# Reading mutations in a nanobody against an iron-molybdenum cofactor biosynthesis domain

The target is a dinitrogenase iron-molybdenum cofactor biosynthesis domain-containing protein from Bacteroidota, possibly a single domain of it.

Target sequence: MKIAIAATDNHIDAFVDRHFGRCEWYCIFDTQTNNYEFIPNTAFNLTKGAGYKAIDLLFGKSINVVIAGRFGSRAIEMLRAKDIQMIIPENQITINEILKNCKQNSN

Starting nanobody (VHH) sequence: EVQLVESGGGLVQPGRSLTLSCAASGSISDLNGAGWYRQAPGKQRELVAAIFLFFKRYADSVKGRFTISRDNAKNSIYLQMNSLRPEDTALYYCARGRWFDSPYDYWGQGTQVTVSS

Folding the sequences together gives this model.
């Protein structure tokens, strides 16, 4: 499956960003290949509609799961309508910690 | 078809520990959500712990005492239960599904845990 992780920067030592739609970067991680890439969020500077633009970007990447510190109510509705699982980590966590844990639990 | 088989239940004294295991047979590659539920006599079934990938959630009543884990090589999940109390007495069920917060599609038969002097 493919996981989009809202990121505060474009490297694996970055933290999961607080905001799903307004992060500067997404880390796209494929749990089957253990490959990842960072893509810029072209919607992060929008004053309006950032959430649905971010969802359009991620939908084009065939995302199954999104990880962020918070989701707006509109984003929740849209992600659920697209059958995309949302995960909010309980604590501050880095991209690398997610990648390492997914890799260790992979067979 | 997926089958889930729990094991590791039993009778133990308060304060002791048990490890429950749940082995899955069949194709589980799309079943990333897994959990342990329990049902005491006369009560509704309740979530004890859930795992999705490596993300974990626990019922407040078991936080700090119980730990869910997964071994993908064995197609198994585990529940480590420490500091057991009489109120943990229940039939414990393993469940698996596609998603973390969706209704689970597959359920085990259950394993009894009894915590008594």
């Amino acid at each position: 499956m493919k996981i989009a992780i809202a990121a505060t920067d474009n490297h694996i030592d970055a933290f999961v960003d607080r905001h799903f739609g307004r992060c500067e970067w997404y880390c796209i991680f494929d749990t089957q290949t253990n490959n990842y890439e960072f893509i810029p969020n072209t919607a992060f500077n929008l004053t309006k509609g950032a959430g649905y633009k971010a969802i359009d970007l991620l939908f084009g990447k065939s995302i199954n799961v999104v990880i962020a510190g918070r989701f707006g109510s509109r984003a929740i509705e849209m992600l659920r309508a697209k059958d995309i699982q949302m995960i909010i980590p309980e604590n501050q966590i880095t991209i690398n910690e997610i990648l390492k844990n997914c890799k260790q639990n992979s067979n | 078809e997926v089958q889930l088989v729990e094991s590791g239940g039993g009778l133990v004294q308060p304060g002791r520990s048990l490890t429950l295991s749940c082995a899955a047979s069949g194709s589980i590659s799309d079943l990333n959500g897994a959990g342990w539920y329990r049902q005491a006599p006369g009560k509704q079934r309740e979530l004890v712990a859930a795992i999705f990938l490596f993300f974990k959630r626990y019922a407040d009543s078991v936080k700090g005492r119980f730990t869910i884990s997964r071994d993908n090589a064995k197609n198994s999940i585990y529940l480590q239960m420490n500091s057991l109390r009489p109120e943990d007495t229940a039939l414990y069920y393993c469940a698996r599904g596609r998603w973390f917060d969706s209704p689970y599609d597959y359920w085990g038969q259950g394993t009894q845990v009894t915590v008594s002097s």

The target site includes strand residues Val65, Ile67, Gln85 and Ile87, helix residues Arg80, Ile98, Asn101 and Cys102, and loop residues such as Met1 and Asp83. Numbering is sequential along each chain and follows no antibody scheme. All structures and outcomes here are computed predictions, untested by experiment.

## Phe52 to Leu

Q: What happens when the binder's Phe52, in CDR2, becomes Leu?

A: Predicted binding is about the same, so the starting design remains the current lead. Phe52 lies against target Met1, Val65 and Ile87. In a shifted pose, Leu meets target Gln85 and Ile87 while binder Leu53 reaches target Ile3, perhaps compensating.

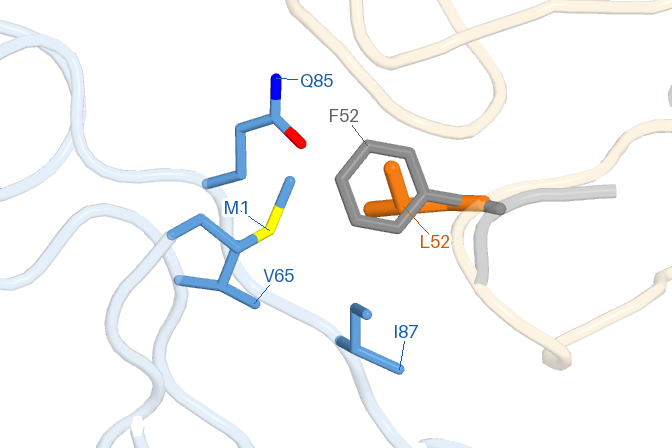
Phe52 (gray) to Leu (orange), with target Met1, Val65, Gln85 and Ile87 in blue. In every panel, a dashed line is a polar contact in that particular model; the text counts only contacts that most of the models share.

## Phe55 to Leu and Trp99 to Tyr

Q: How does a candidate pairing Phe55 to Leu (CDR2) with Trp99 to Tyr (CDR3) fare?

A: The predicted effect is negative. Phe55 contacts target Ile67 and Ile87, and Trp99 contacts target Asn64 and Gln85. With both side chains smaller, the binder cannot be placed reliably, and neither mutation alone can be blamed.

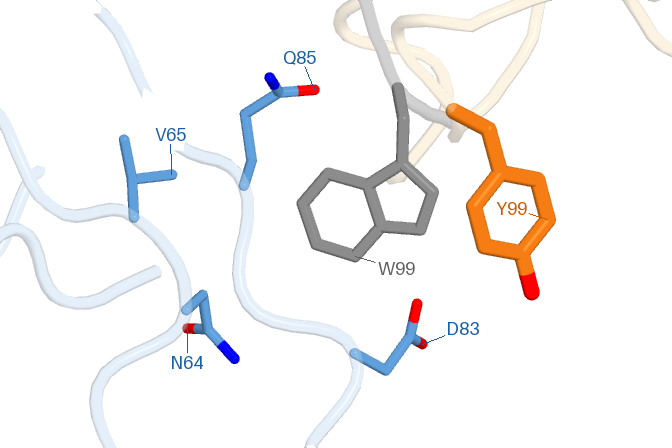
Trp99 to Tyr, overlaid on the earlier pose, with target Asn64, Val65, Asp83 and Gln85.

## Ser102 to Gly

Q: What does Ser102 to Gly do in CDR3?

A: It is predicted to strengthen binding and joins the current lead. Neither residue steadily touches the target, but glycine's flexibility may let the loop settle differently. Binder Arg98 gains a hydrogen bond to target Asp83's backbone, and binder Phe52 and Phe55 reach target Gln85 and Pro89, respectively. Binder Trp99 leaves target Asn64.

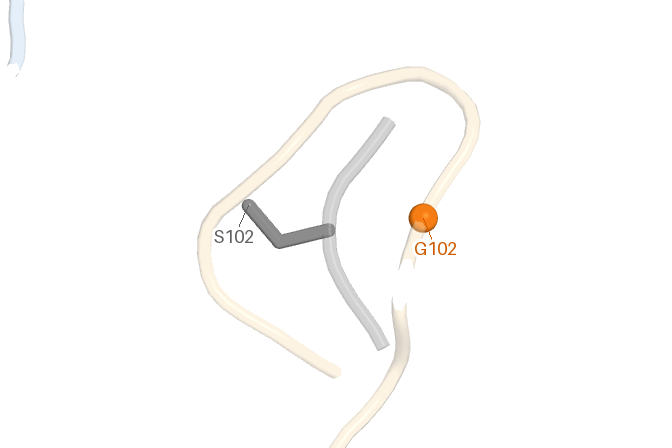
Ser102 to Gly, with no target residue near enough to draw.

## Phe52 to Leu, with Gly102 present

Q: How does Phe52 to Leu fare in this background?

A: The candidate is much less likely to bind, by the model. The ring now contacts target Met1, Val65, Gln85 and Ile87, and Leu yields no dependable pose. A mutation's effect can depend on the surrounding sequence.

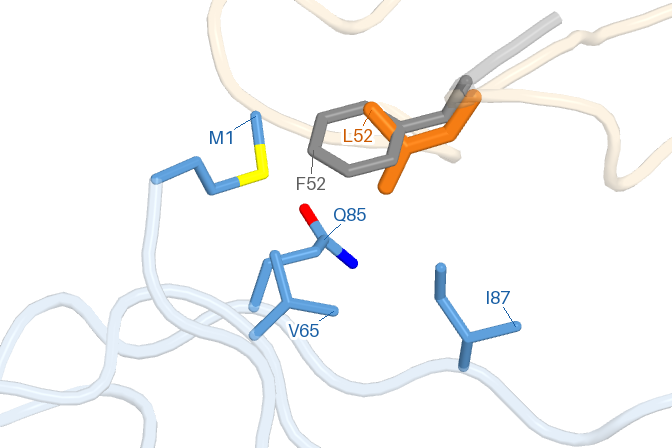
Phe52 to Leu, with target Met1, Val65, Gln85 and Ile87.

## Leu53 to Phe

Q: What follows from Leu53 to Phe in CDR2?

A: It is predicted to weaken binding. Leu touches target Met1 and Cys102, whereas Phe touches Cys102 and Asn105. The pose shifts, possibly to accommodate the ring, and the losses include binder Arg98's hydrogen bond to target Asp83.

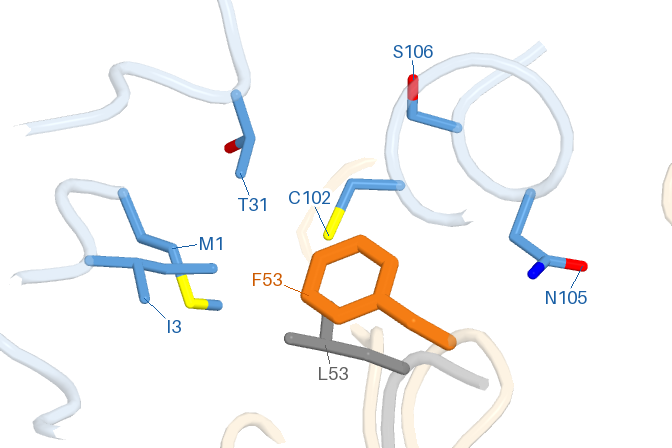
Leu53 to Phe, with target Met1, Ile3, Thr31, Cys102, Asn105 and Ser106.

## Phe55 to Val

Q: What if binder Phe55 becomes Val?

A: The predicted effect is strongly negative. Phe55 rests on a hydrophobic patch of target Ile67, Ile87, Pro89 and Ile98. Short, branched Val probably cannot span it, and no reliable pose emerges.

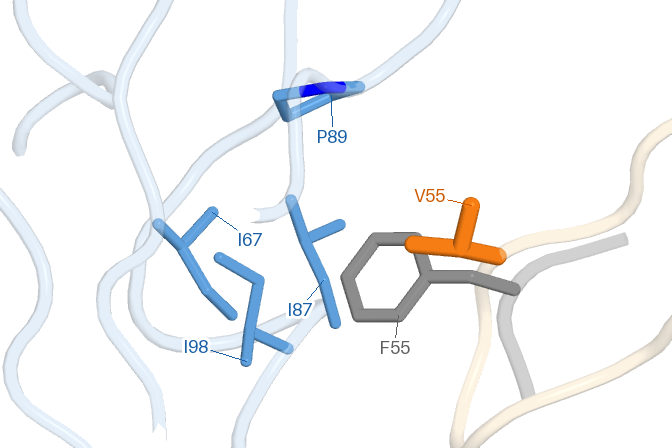
Phe55 to Val, with target Ile67, Ile87, Pro89 and Ile98.

## Phe55 to Leu

Q: How does Phe55 to Leu fare alone?

A: It is predicted to weaken binding greatly. Leu is longer than Val, yet the binder's placement is again uncertain. Hydrophobicity alone seems insufficient for this patch without the ring's broad surface.

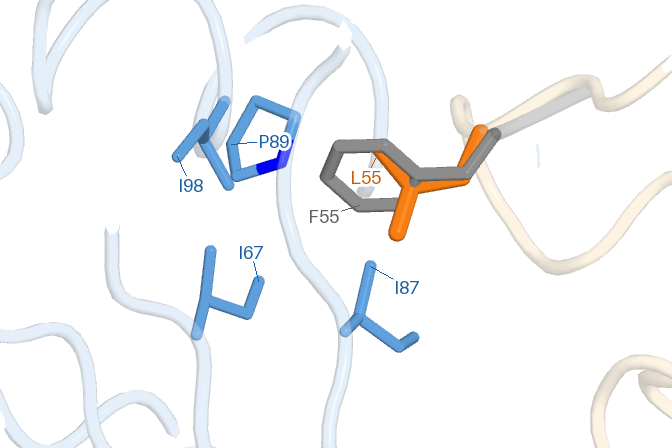
Phe55 to Leu, with target Ile67, Ile87, Pro89 and Ile98.

## Trp99 to Ala

Q: What is the effect of Trp99 to Ala in CDR3?

A: By the model, this candidate is less likely to bind. Trp covers target Asp83, Ile84 and Gln85, while Ala's methyl group only grazes Gln85. Neighboring binder Arg98 also loses its hydrogen bond to target Asp83.

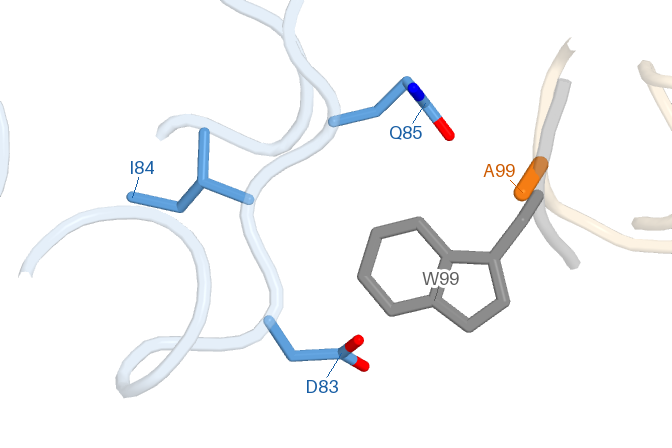
Trp99 to Ala, with target Asp83, Ile84 and Gln85.

## Ala34 to Leu

Q: What does Ala34 to Leu do in CDR1?

A: The predicted effect is neutral, and Ala stays. Neither residue makes lasting target contact. Binder Leu31 reaches target Met1, and binder Arg98 adds a salt bridge to target Asp83 and a backbone hydrogen bond to target Gln85. However, framework Asn72 loses its hydrogen bond to target Asn105.

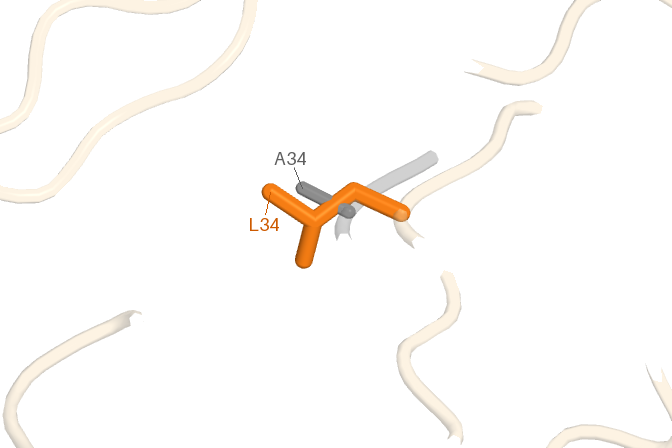
Ala34 to Leu, with no target residue near enough to draw.

## Gly33 to Pro

Q: And Gly33 to Pro, next door in CDR1?

A: The predicted effect is positive, and Pro33 is carried forward. Gly has no steady target contact, and Pro only brushes target Gln85. Changes elsewhere largely match the neutral Ala34 candidate, so contacts alone do not explain the gain. Proline may stiffen the loop in a useful shape.

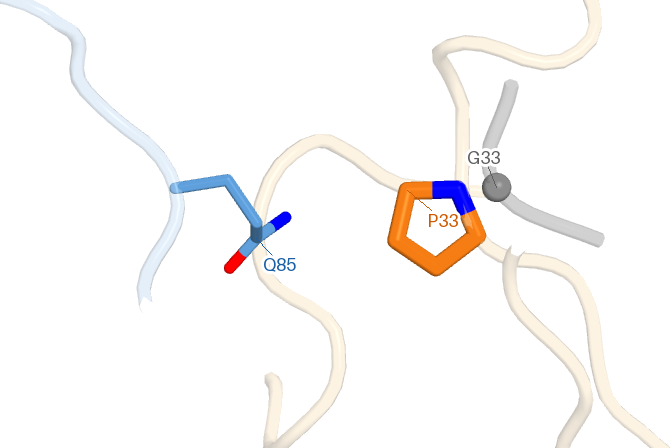
Gly33 to Pro, with target Gln85.

## Leu31 to Trp and Phe54 to Asn

Q: What comes of combining Leu31 to Trp (CDR1) with Phe54 to Asn (CDR2)?

A: The pair is predicted to strengthen binding, and both enter the current lead. The larger Trp31 keeps target Met1 and adds target Thr31 and Gln104. Phe54 contacts target Ile93, Ile98, Asn101 and Cys102; polar Asn stays against Asn101 and hydrogen-bonds to the target backbone at Lys100, Asn101 and Lys103, near a helix end. Binder Phe55 also gains target Ile98, Asn101 and Cys102. Neither mutation can take sole credit.

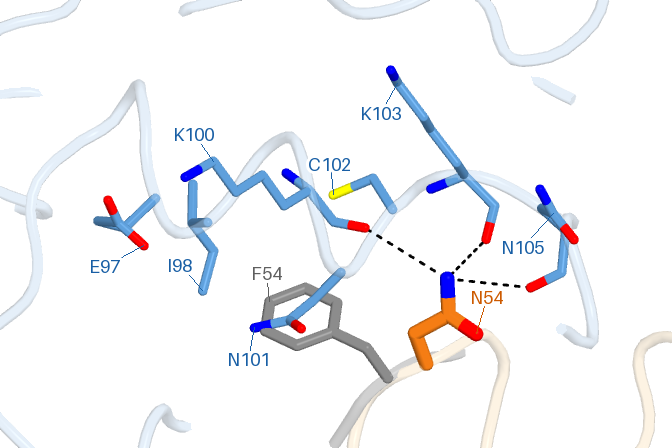
Phe54 to Asn, with target Glu97, Ile98, Lys100, Asn101, Cys102, Lys103 and Asn105.

## Asn54 to Ser

Q: What if binder Asn54 becomes Ser?

A: Binding becomes less likely, by the model. Ser bonds to target Asn101's backbone but appears too short to reach target Lys100 and Lys103. Binder Trp31 also loses target Thr31 and Gln104.

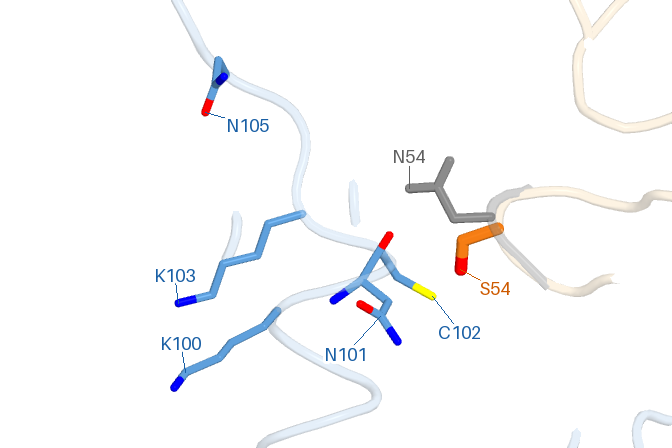
Asn54 to Ser, with target Lys100, Asn101, Cys102, Lys103 and Asn105.

## Gly102 to Gln

Q: How does Gly102 to Gln fare in CDR3?

A: It is predicted to weaken binding sharply. Gly102's backbone now hydrogen-bonds to target Arg80, which Gln scarcely contacts. Binder Asn54 also loses its backbone partners' hydrogen bonds, suggesting a disturbance that spreads across the interface.

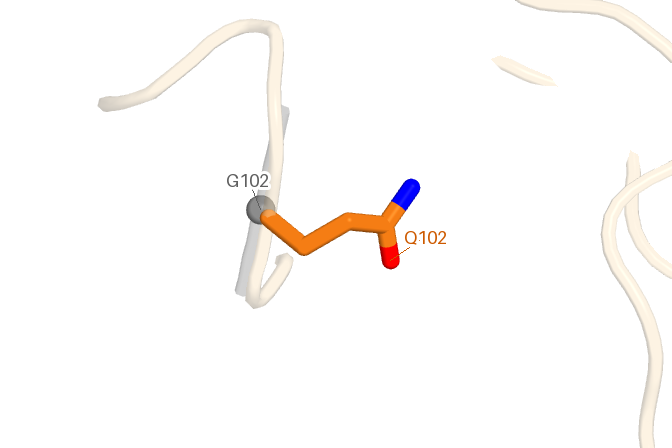
Gly102 to Gln, with no target residue near enough to draw.

## Phe55 to His

Q: What happens with Phe55 to His?

A: The candidate is far less likely to bind, by the model. Phe55 sits among target Ile67, Ile87, Ile98, Asn101 and Cys102, while His gives no trustworthy pose. Its smaller, polar ring probably suits this mostly hydrophobic patch poorly.

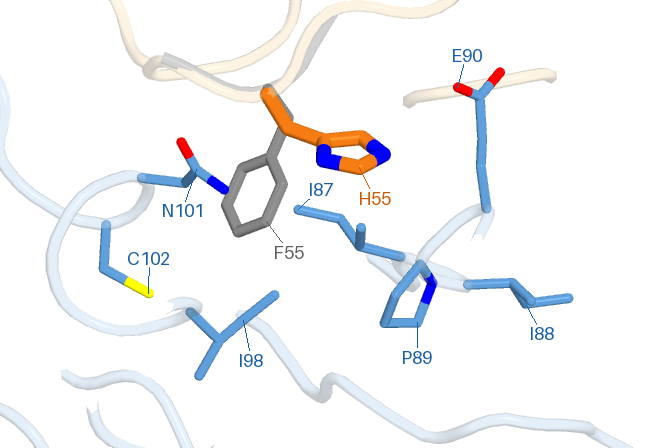
Phe55 to His, overlaid on the earlier pose, with target Ile87, Ile88, Pro89, Glu90, Ile98, Asn101 and Cys102.

## Trp99 to Met

Q: What follows from Trp99 to Met?

A: The predicted effect is strongly negative. Trp spans target Arg80, Asp83, Ile84 and Gln85, but slender Met retains only Gln85. As with Ala, binder Arg98 loses its bond to target Asp83's backbone, so the broad ring may help position its neighbor.

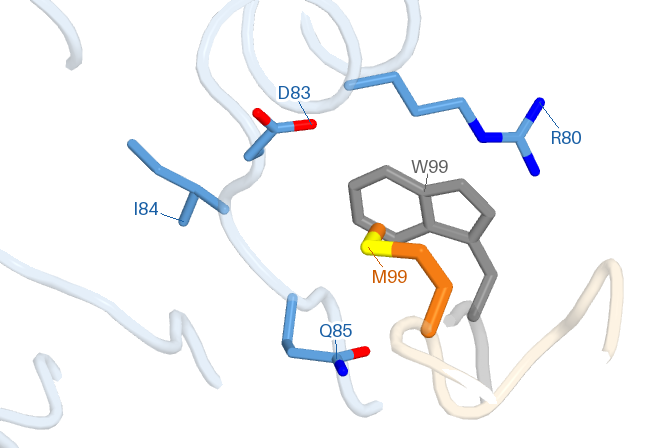
Trp99 to Met, with target Arg80, Asp83, Ile84 and Gln85.

## Arg57 to Ile

Q: What does Arg57 to Ile do in CDR2?

A: It is predicted to weaken binding greatly. Arg hydrogen-bonds to target Ile88's backbone, which Ile's nonpolar side chain cannot do, and binder Arg98's bond to target Asp83's backbone also disappears. New salt bridges from binder Lys63 and Asp101 to target Glu90 and Arg80, respectively, apparently fail to compensate.

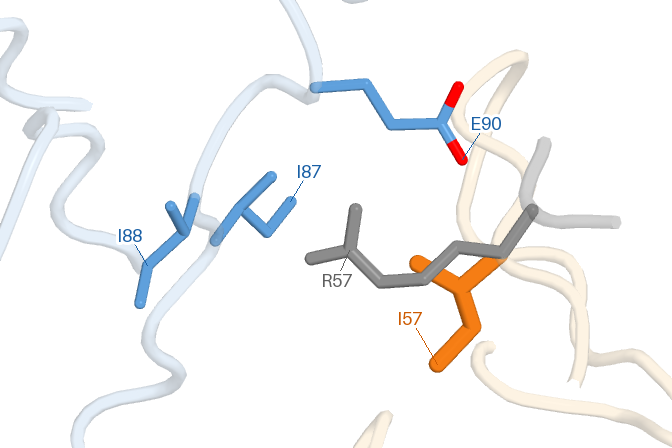
Arg57 to Ile, with target Ile87, Ile88 and Glu90.

## The final design

The best design carries Leu31 to Trp, Gly33 to Pro, Phe54 to Asn and Ser102 to Gly. By the model, it is far more likely to bind than the start, though confidence in its interface is moderate.

Final sequence: EVQLVESGGGLVQPGRSLTLSCAASGSISDWNPAGWYRQAPGKQRELVAAIFLNFKRYADSVKGRFTISRDNAKNSIYLQMNSLRPEDTALYYCARGRWFDGPYDYWGQGTQVTVSS

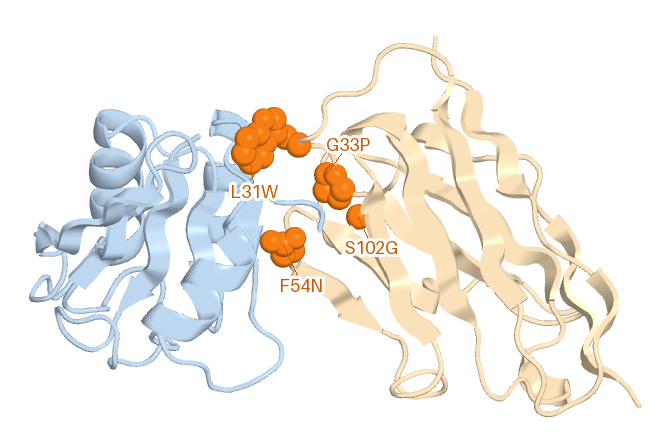
The final complex, with the target pale blue, the binder pale orange and mutated side chains as orange spheres.

## What this target wants

The predictions favor aromatic side chains at the binder's center: Phe52 and Phe55 on the hydrophobic surface around target Ile87, and Trp99 across target Asp83 to Gln85. Around them, they favor polar groups that reach the target backbone, namely binder Asn54, Arg57 and Arg98, the last also pairing with target Asp83's charge. Binder Pro33 and Gly102 probably help through loop shape, while Trp31 extends the packing, although its contribution is never isolated.

The predictions disfavor Val, Leu or His at binder position 55, Ala or Met at 99, Phe at 53, Ser at 54, Ile at 57 and Gln at 102, as well as Leu at 52 once Gly102 is present.